Client: The target is a metal-sulfur cluster assembly factor from Micrococcaceae, possibly one domain of it, and the binder is a nanobody. Residues are numbered sequentially along each chain as shown, not by an antibody scheme.
Target sequence: MTETEISASRAINLEPPPLRDVQVALKDVVDPDLGANVVDLGLLYGLEYGDNNALVITMTLTSAACPLAGMIEEQVGKALSGIVGRWQLNWVWMPPWGPDRITDAGRNQMRALGPPPSATTCSEVGRS
Starting binder: EVQLVESGGGLVQAGGSLRLSCVASGIISDSILLAWYRQPPGNERDWVATIIRKLLRYADSVKGRFTVSRDNAKNTLYLQMNSLEPEDTATYYCWDDENDIWGQGTLVTVSS

Backbone model:
Amino acid sequence: MTETEISASRAINLEPPPLRDVQVALKDVVDPDLGANVVDLGLLYGLEYGDNNALVITMTLTSAACPLAGMIEEQVGKALSGIVGRWQLNWVWMPPWGPDRITDAGRNQMRALGPPPSATTCSEVGRS
Amino acid sequence: EVQLVESGGGLVQAGGSLRLSCVASGIISDSILLAWYRQPPGNERDWVATIIRKLLRYADSVKGRFTVSRDNAKNTLYLQMNSLEPEDTATYYCWDDENDIWGQGTLVTVSS
């Protein structure tokens, strides 16, 4: 194995990384209100490669009224840095997100924050 | 073991209001995710509203009309239903994710 064969192996990887690896990377993206990652909250509706191997990320929020889209997009950019060169985020609201999409890991992440408060949350955030 | 009991259902005319209660026999103050579901006659159970930690979430069909809340001191989950429509007719269930348990349901009938 020469240096040239190792470099040719890297060149063969002009194909984008497997979507499974992208999904794992997106677990670094956290919903700041819930403290669990977007994959384990069930907010990631789809991943696919489009034209020119551009990643299309299809996502939702727990509510359309919650003003988190910008913070989530910033985190996606950081999470995918050095992994995917071209990506776009497609926000969708159908089907509406529901709590049945949350995984056991997402529940465990939320529990790590301690007991829940009695007060309402996202309706107050939506006022800002 | 936690048991959930819904109450407050009944017959109401369209445009009316009802407040449903879901009383737990155990402690629900540590439960991260509590929800209301409903099952219209002859249909599948549909999600209605959820409290997740500090987040309130509603199905689009009830948004602006229904309000979910919890009172940890009373071990009770509430659903305030305003501006009721005949399409809201269903058996309403509360659900505690922590214990994966459902209540027995309370029937709401909205007449035109």
């Amino acid at each position: 194995m020469t240096e040239t064969e190792i470099s040719a192996s890297r060149a063969i990887n002009l194909e984008p990384p497997p979507l499974r690896d992208v999904q794992v990377a997106l677990k670094d993206v956290v919903d700041p209100d819930l403290g669990a990652n977007v994959v384990d909250l069930g907010l990631l509706y789809g991943l696919e490669y489009g034209d020119n191997n551009a990643l299309v990320i299809t996502m939702t929020l727990t509510s359309a009224a919650c003003p988190l889209a910008g913070m989530i997009e910033e985190q996606v950019g950081k999470a995918l840095s050095g992994i995917v060169g071209r990506w776009q985020l497609n926000w969708v609201w159908m089907p509406p997100w529901g709590p049945d999409r949350i995984t056991d890991a997402g529940r465990n992440q939320m529990r790590a924050l301690g007991p829940p408060p009695s007060a309402t949350t996202c309706s107050e955030v939506g006022r800002s | 073991e936690v048991q959930l009991v819904e109450s407050g259902g009944g017959l109401v005319q369209a445009g009316g209001s009802l407040r449903l209660s879901c009383v737990a026999s155990g402690i629900i103050s540590d439960s991260i995710l509590l929800a209301w579901y409903r099952q219209p006659p002859g249909n599948e159970r549909d999600w209605v509203a959820t409290i997740i930690r500090k987040l309130l979430r509603y199905a689009d069909s009830v948004k602006g009309r229904f309000t979910v809340s919890r009172d940890n001191a009373k071990n009770t989950l509430y659903l305030q239903m305003n501006s009721l429509e005949p399409e809201d007719t269903a058996t309403y269930y509360c659900w505690d994710d922590e214990n994966d348990i459902w209540g027995q349901g309370t029937l709401v009938t909205v007449s035109s």
How does the starting design sit on the target?

Consultant: The model doesn't settle on a placement for it, so no starting contact can be trusted. Structures here are computed, and so is the direction of every binding change; none of it has been confirmed by measurement. Each step alters the working design, meaning the best-ranked one so far.

Client: Step 1 is R53F, in CDR2. Does R53F improve binding to the target?

Consultant: Arg53 has no reliable contacts to compare, because the starting pose is unsettled. Yes, binding is predicted to improve, and Phe53 enters the working design. It rests against the target's Met110, Gly114 and Pro115. A plausible reason is that an aromatic ring suits this largely nonpolar patch.

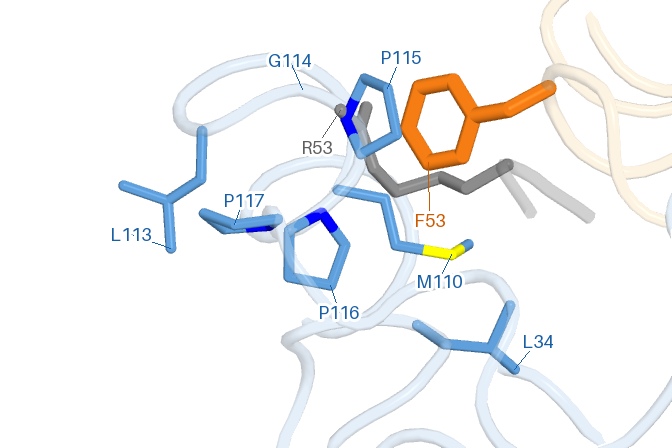
R53F, with the old side chain in gray, the new one in orange and target residues including Met110, Gly114 and Pro115 in blue. The close-ups each come from a single predicted structure, whose polar contacts are dashed; the text counts only contacts that most of the models share.

Client: Step 2 combines I52R and F53V in CDR2 with W95K in CDR3. If you tried them together, what outcome for binding would you anticipate?

Consultant: In the working design, Ile52 lies against the target's Leu34, Phe53 covers Met110, Gly114 and Pro115, and Trp95 sits on Pro99. I'd expect a large decline, so the changes are dropped. The variant has no dependable pose, hence no new contacts to read. Two nonpolar side chains become positively charged, which probably suits these surfaces poorly, but the three changes can't be separated.

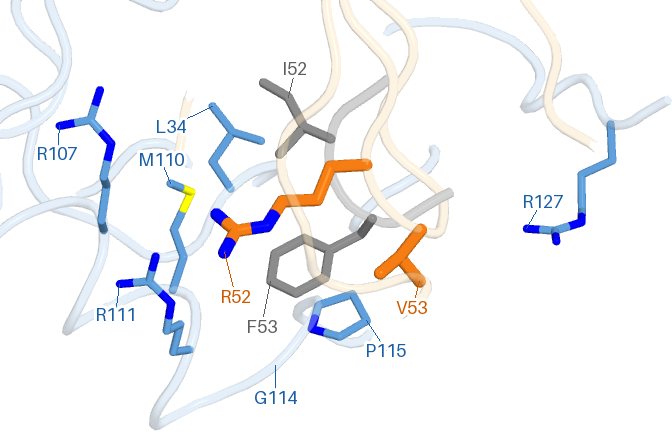
I52R and F53V, laid onto the earlier design's pose, near the target's Leu34, Met110, Arg111 and Pro115.

Client: Step 3 is I52Y, L55P and L56M, all in CDR2. Label the variant as gain, loss, or neutral with respect to binding.

Consultant: Ile52 touches the target's Leu34, Leu55 touches Asp33 and Ala119, and Leu56 touches Gly126. The predicted label is loss, and the working design stays as it was. Again the pose is unsettled. Proline restricts the backbone, which may disturb the loop, though nothing here isolates L55P.

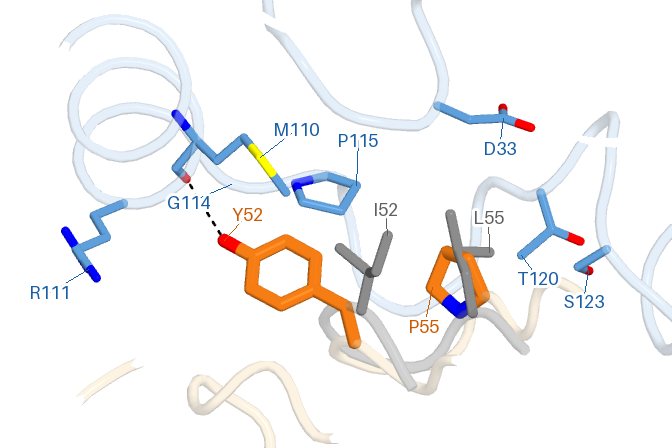
I52Y and L55P near the target's Asp33, Met110, Pro115 and Ser123.

Client: Step 4 is F53M with K54R. Will this pair let the binder engage the target more strongly?

Consultant: Phe53 covers the target's Met110, Gly114 and Pro115, while Lys54 only grazes Val125, Gly126 and Arg127. No, the prediction is about equal strength, so neither change is kept. Met53 keeps Gly114 and Pro115 but loses Met110; Arg54 reaches Pro115, and the binder's Arg57 gains a hydrogen bond to the target's Ser123. Perhaps these small gains and losses cancel.

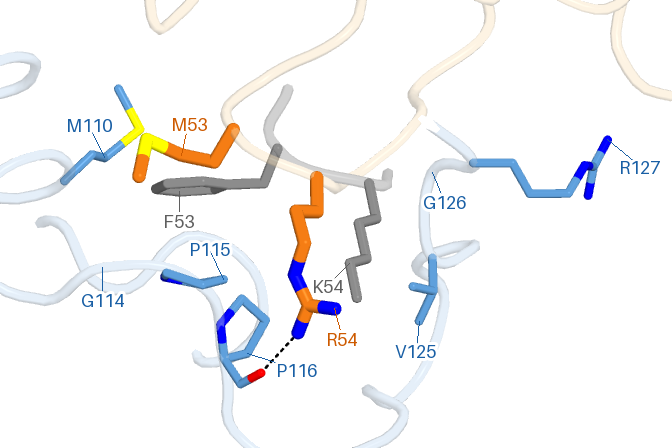
F53M and K54R near the target's Met110, Gly114, Pro115 and Gly126.

Client: Step 5 is Y58S in CDR2 plus D97G and E98D in CDR3. Is this combination likely to be harmful to binding?

Consultant: Tyr58 has no steady contact. Asp97 pairs its charge with the target's Arg107 and Arg111, and Glu98 pairs with Arg111. No, the combination is predicted to be strongly beneficial, and all three changes are carried forward. Ser58 makes slight contact with the target's Glu124, Gly97 just brushes Arg107, and Asp98 keeps the salt bridge to Arg111. The binder's Leu33 now rests on Arg107. The contacts don't fully explain so large a gain, especially with an acidic side chain gone, and no single change can claim it.

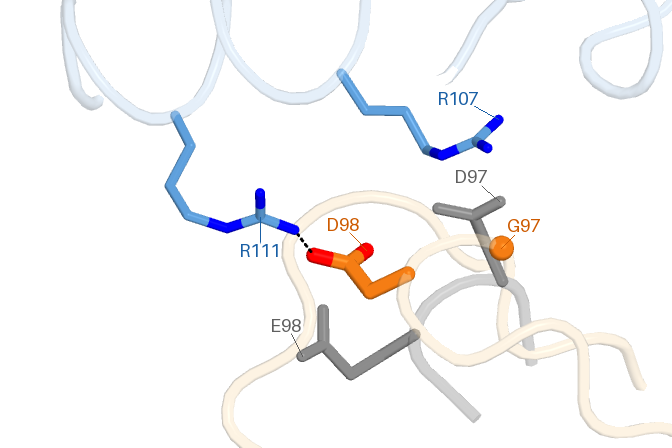
D97G and E98D beside the target's Arg107 and Arg111.

Client: Step 6 is K54G with R57M. Does the pair improve binding to the target?

Consultant: Lys54 has no steady contact now. Arg57 has a salt bridge to the target's Asp33, a hydrogen bond to Thr62, and packing on Thr62 and Cys122. Yes, an improvement is predicted, and both changes join the working design. Gly54 forms a backbone-to-backbone hydrogen bond with the target's Gly126, and Leu56 forms one with Glu124. Met57 lies on Thr62 and Trp97, and Leu55 reaches Val125. Ile32 loses Met110 and Ile52 loses Leu34. The new backbone bonds may outweigh the lost salt bridge, but the pair can't be split.

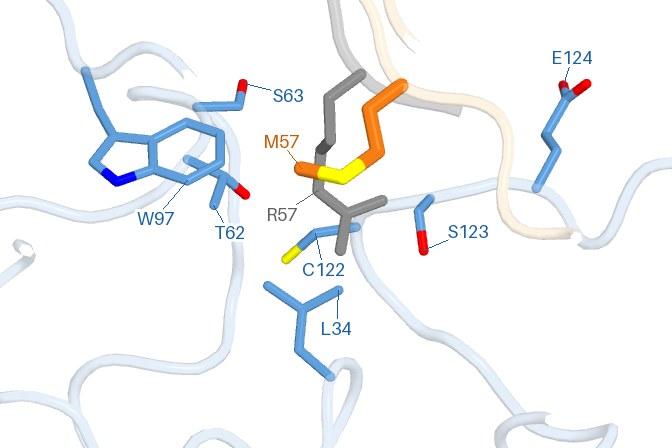
R57M near the target's Leu34, Thr62, Trp97 and Ser123.

Client: Step 7 is L55V alone. If you tried it in the binder, what outcome for binding would you anticipate?

Consultant: Leu55 sits against the target's Pro116 and Val125. I'd expect essentially no change, and Leu55 stays. Val55 keeps Pro116 and swaps Val125 for Leu34, which Met57 also reaches. One nonpolar side chain replaces another, which probably explains the tie.

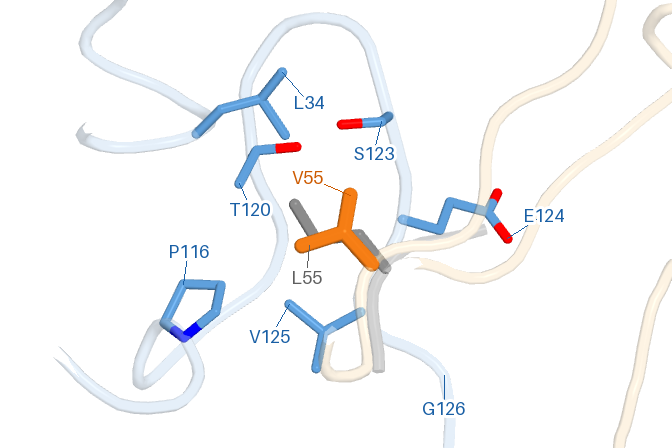
L55V near the target's Leu34, Pro116 and Val125.

Client: Step 8 tries L55F at the same position. Gain, loss, or neutral?

Consultant: The residue being replaced is the same Leu55, on the target's Pro116 and Val125. The predicted label is loss, so Leu55 stays. Phe55 touches Asp33, Leu34 and Pro116. Missing Val125 isn't a sufficient explanation, since Val55 misses it too; the ring's bulk may be what fits badly.

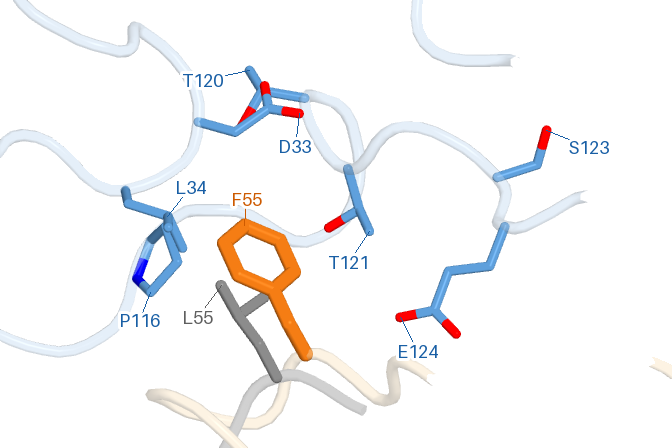
L55F near the target's Asp33, Leu34 and Pro116.

Client: Step 9 is A35I, in CDR1. Will A35I let the binder engage the target more strongly?

Consultant: Ala35 makes only marginal contact with the target's Pro99. No, weaker engagement is predicted, and Ala35 stays. Ile35 does pack against Pro99, but the whole pose shifts: Leu33 and Tyr37 leave Pro99, and Tyr37 loses its hydrogen bond to the backbone of the target's Asp100. New contacts from Ile32 to Met110, Leu33 to Ile102 and Phe53 to Pro116 don't appear to compensate. The larger side chain probably crowds its neighbors.

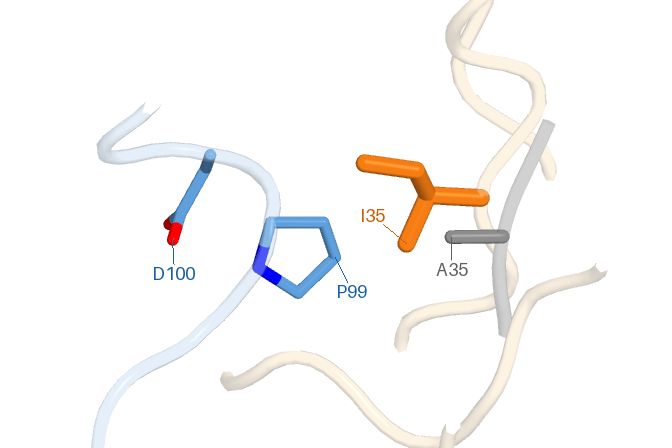
A35I beside the target's Pro99 and Asp100.

Client: Step 10 is L33I, L56G and D98L. Is that likely to be harmful to binding?

Consultant: Leu33 touches the target's Pro99 and Arg107. Leu56 packs on Glu124 and Gly126 and has its backbone bond to Glu124, while Asp98 holds the salt bridge to Arg111. Yes, likely harmful, by prediction, and nothing is kept. Ile33 keeps only Arg107, Gly56 loses the backbone bond, and Leu98 packs on Arg107 and Arg111 without a charge to offer them. That missing charge is a reasonable suspect, but only one of three.

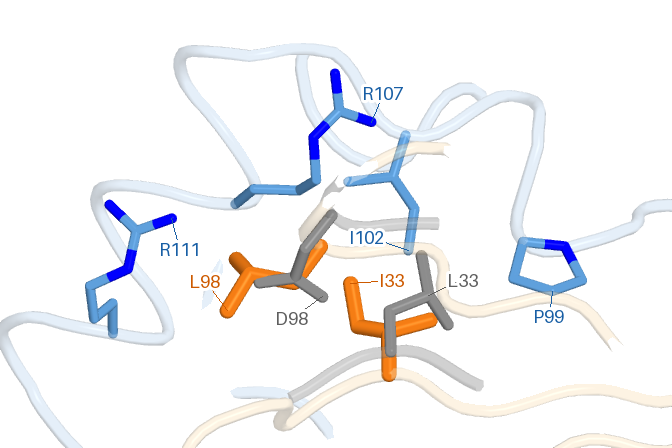
L33I and D98L near the target's Pro99, Arg107 and Arg111.

Client: Step 11 is A35W, I52Y and L56K. Does this set improve binding to the target?

Consultant: Ala35 hardly meets the target's Pro99, Ile52 sits on Met110, and Leu56 has its Glu124 and Gly126 contacts. No, binding is predicted to become far worse, and the set is dropped. Trp35 packs on Pro99, and Tyr52 gains hydrogen bonds to the backbone of Leu34 and Met110, plus packing there and on Gly114 and Pro115. Yet the pose shifts, Lys56 loses the backbone bond to Glu124, and Tyr37 leaves Asp100. Trp35's size may contribute, though the changes came together.

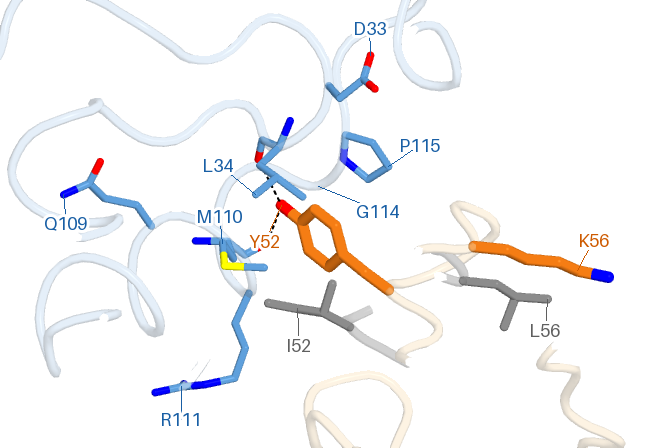
I52Y and L56K near the target's Leu34, Met110, Gly114 and Pro115.

Client: Step 12 is I32N, L33Y and F53L. What outcome for binding would you anticipate?

Consultant: Ile32 touches the target's Arg111, Leu33 touches Pro99 and Arg107, and Phe53 touches Gly114 and Pro115. I'd expect a steep decline, and the working design is unchanged. Asn32 has no steady contact, Tyr33 trades Pro99 for Met110, and Leu53 moves to Met110 and Arg111. Gly97's backbone gains a hydrogen bond to Arg107. Losing nonpolar contact at Pro99 may matter, but the blame can't be divided.

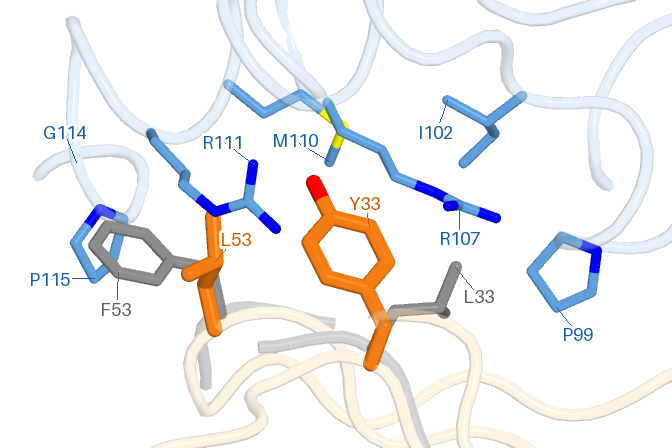
L33Y and F53L near the target's Pro99, Arg107, Met110 and Pro115.

Client: Step 13 is L56I alone. How would you label it: gain, loss, or neutral?

Consultant: Leu56 packs on the target's Glu124 and Gly126 and has the backbone bond to Glu124. The predicted label is neutral, and Leu56 stays. Ile56 keeps every one of those contacts, as its similar size and nonpolar character would suggest, and Met57 also reaches Leu34.

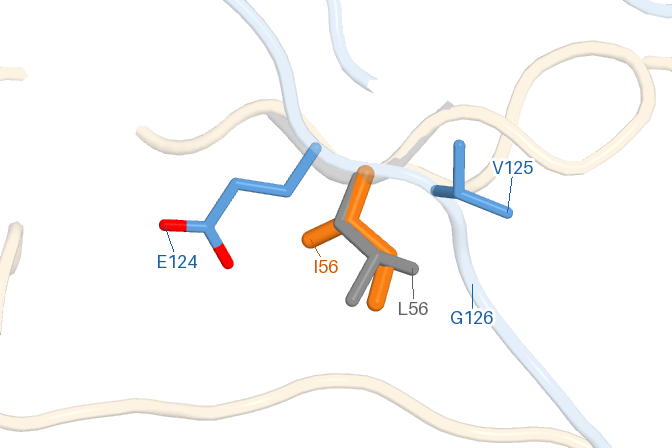
L56I near the target's Glu124, Val125 and Gly126.

Client: Step 14 is T50V in CDR2 with G97D in CDR3. Will they let the binder engage the target more strongly?

Consultant: Thr50 packs on the target's Pro99, and Gly97 lightly touches Arg107. No, much weaker engagement is predicted, and neither change is kept. Val50 still covers Pro99, and Asp97 gains a salt bridge to Arg107. Trp47 also gains a hydrogen bond to the backbone of the target's Trp97. But Tyr37 loses its contacts with Pro99 and Asp100, which may cost more than the new charge pair returns.

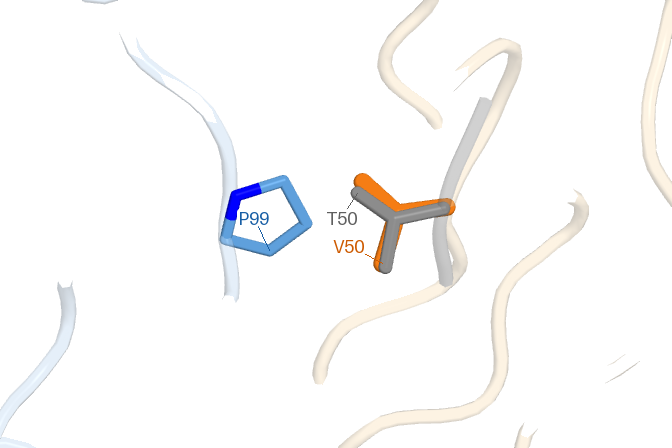
T50V beside the target's Pro99.

Client: Step 15 is I51Y, I52V and D98Y. Is it likely to be harmful to binding?

Consultant: Ile51 has no steady contact, Ile52 packs on the target's Met110, and Asp98 pairs with Arg111. Yes, the prediction is strongly harmful, so the working design stands. Tyr51 still touches nothing steadily, Val52 keeps Met110, and Met57 gains Leu34. Tyr98 packs on Arg111 but has no negative charge to pair with it. That loss is the clearest difference, though not an isolated one.

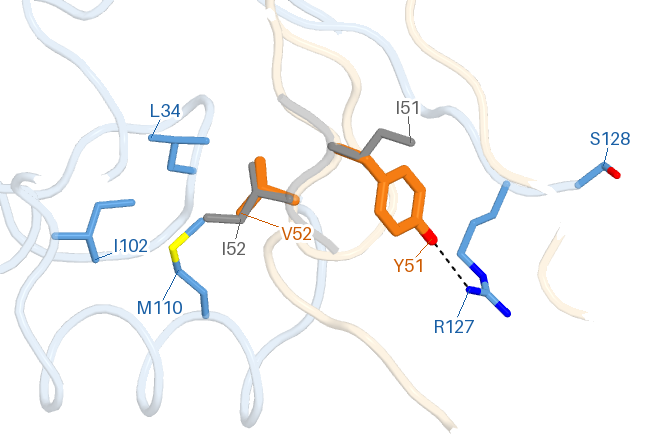
I51Y and I52V near the target's Leu34, Ile102 and Met110.

Client: Step 16 is F53R, which restores the starting residue. Does F53R improve binding to the target?

Consultant: Phe53 sits on the target's Gly114 and Pro115. Yes, an improvement is predicted, and Arg53 enters the working design. It hydrogen-bonds to the backbone of Leu34, Gly114 and Pro115 and packs on Met110 and Leu113, while Ile32 regains Met110. Arginine's long, polar side chain probably serves both roles. Phe was favored here in step 1, so the preference seems to depend on the surrounding changes.

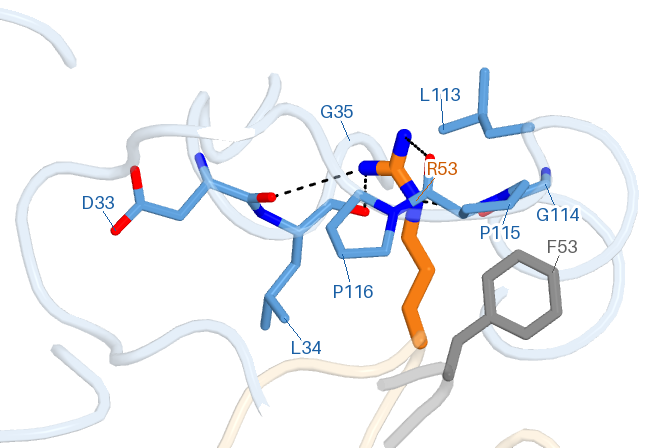
F53R near the target's Leu34, Leu113, Gly114 and Pro115.

Client: Step 17 is L56V. If you tried it, what outcome for binding would you anticipate?

Consultant: Leu56 packs on the target's Glu124 and Gly126 and shares the backbone bond with Glu124. Essentially no change is expected, and Leu56 stays. Val56 keeps the backbone bond but loses the side-chain packing, so the bond may matter more than the packing.

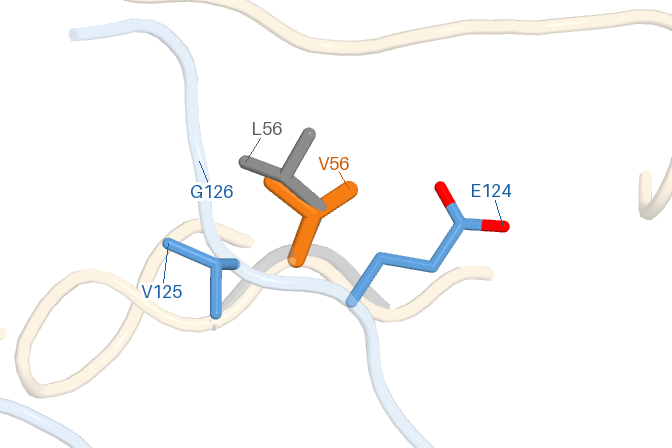
L56V near the target's Glu124, Val125 and Gly126.

Client: Which design is the overall best?

Consultant: It is the working design from step 16, predicted to bind far better than the start and now with a confident pose. It differs from the start by K54G, R57M, Y58S, D97G and E98D.
Final design: EVQLVESGGGLVQAGGSLRLSCVASGIISDSILLAWYRQPPGNERDWVATIIRGLLMSADSVKGRFTVSRDNAKNTLYLQMNSLEPEDTATYYCWDGDNDIWGQGTLVTVSS

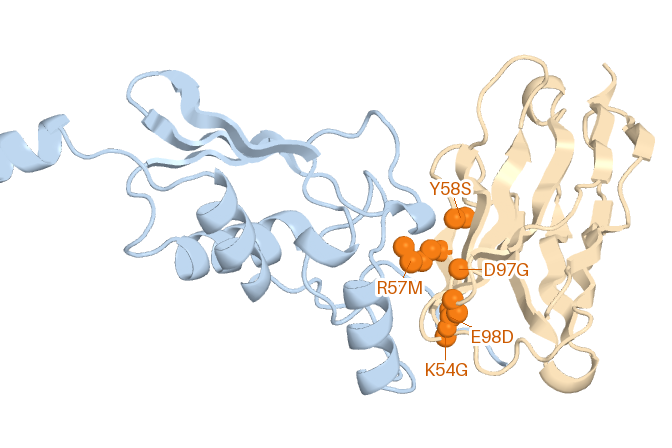
The whole final complex, with the target in pale blue, the binder in pale orange and the side chains that differ from the start as orange spheres.

Client: What does this target want from a binder?

Consultant: The predictions favor a mostly nonpolar surface with a few well-placed polar groups. Around the target's Pro99, Leu33, Thr50 and Trp95 make contact, joined by Tyr37 and Trp47 from the framework; Tyr37 also bonds to Asp100. Position 35 favors small alanine: isoleucine alone is predicted to hurt, and tryptophan appears in a losing set.

Near the target's arginines, an acid at 98 looks valuable for pairing with Arg111; both uncharged replacements appear in losing sets. Glycine at 97 is favored over aspartate, though never tested alone.

In CDR2, Ile52 meets Leu34 and Met110, and every set replacing it loses. Arg53 suits the backbone around Gly114 and Pro115 in the final context. Gly54 and Met57 arrived together, so their credit is shared. Position 55 favors leucine or valine over bulky phenylalanine. Position 56 accepts leucine, isoleucine or valine, all of which keep the backbone bond to Glu124.

What to avoid, on these predictions, is bulk at 35 or 55, loss of the acid at 98, and judging a change by its new contacts alone: several variants gain contacts and still rank worse.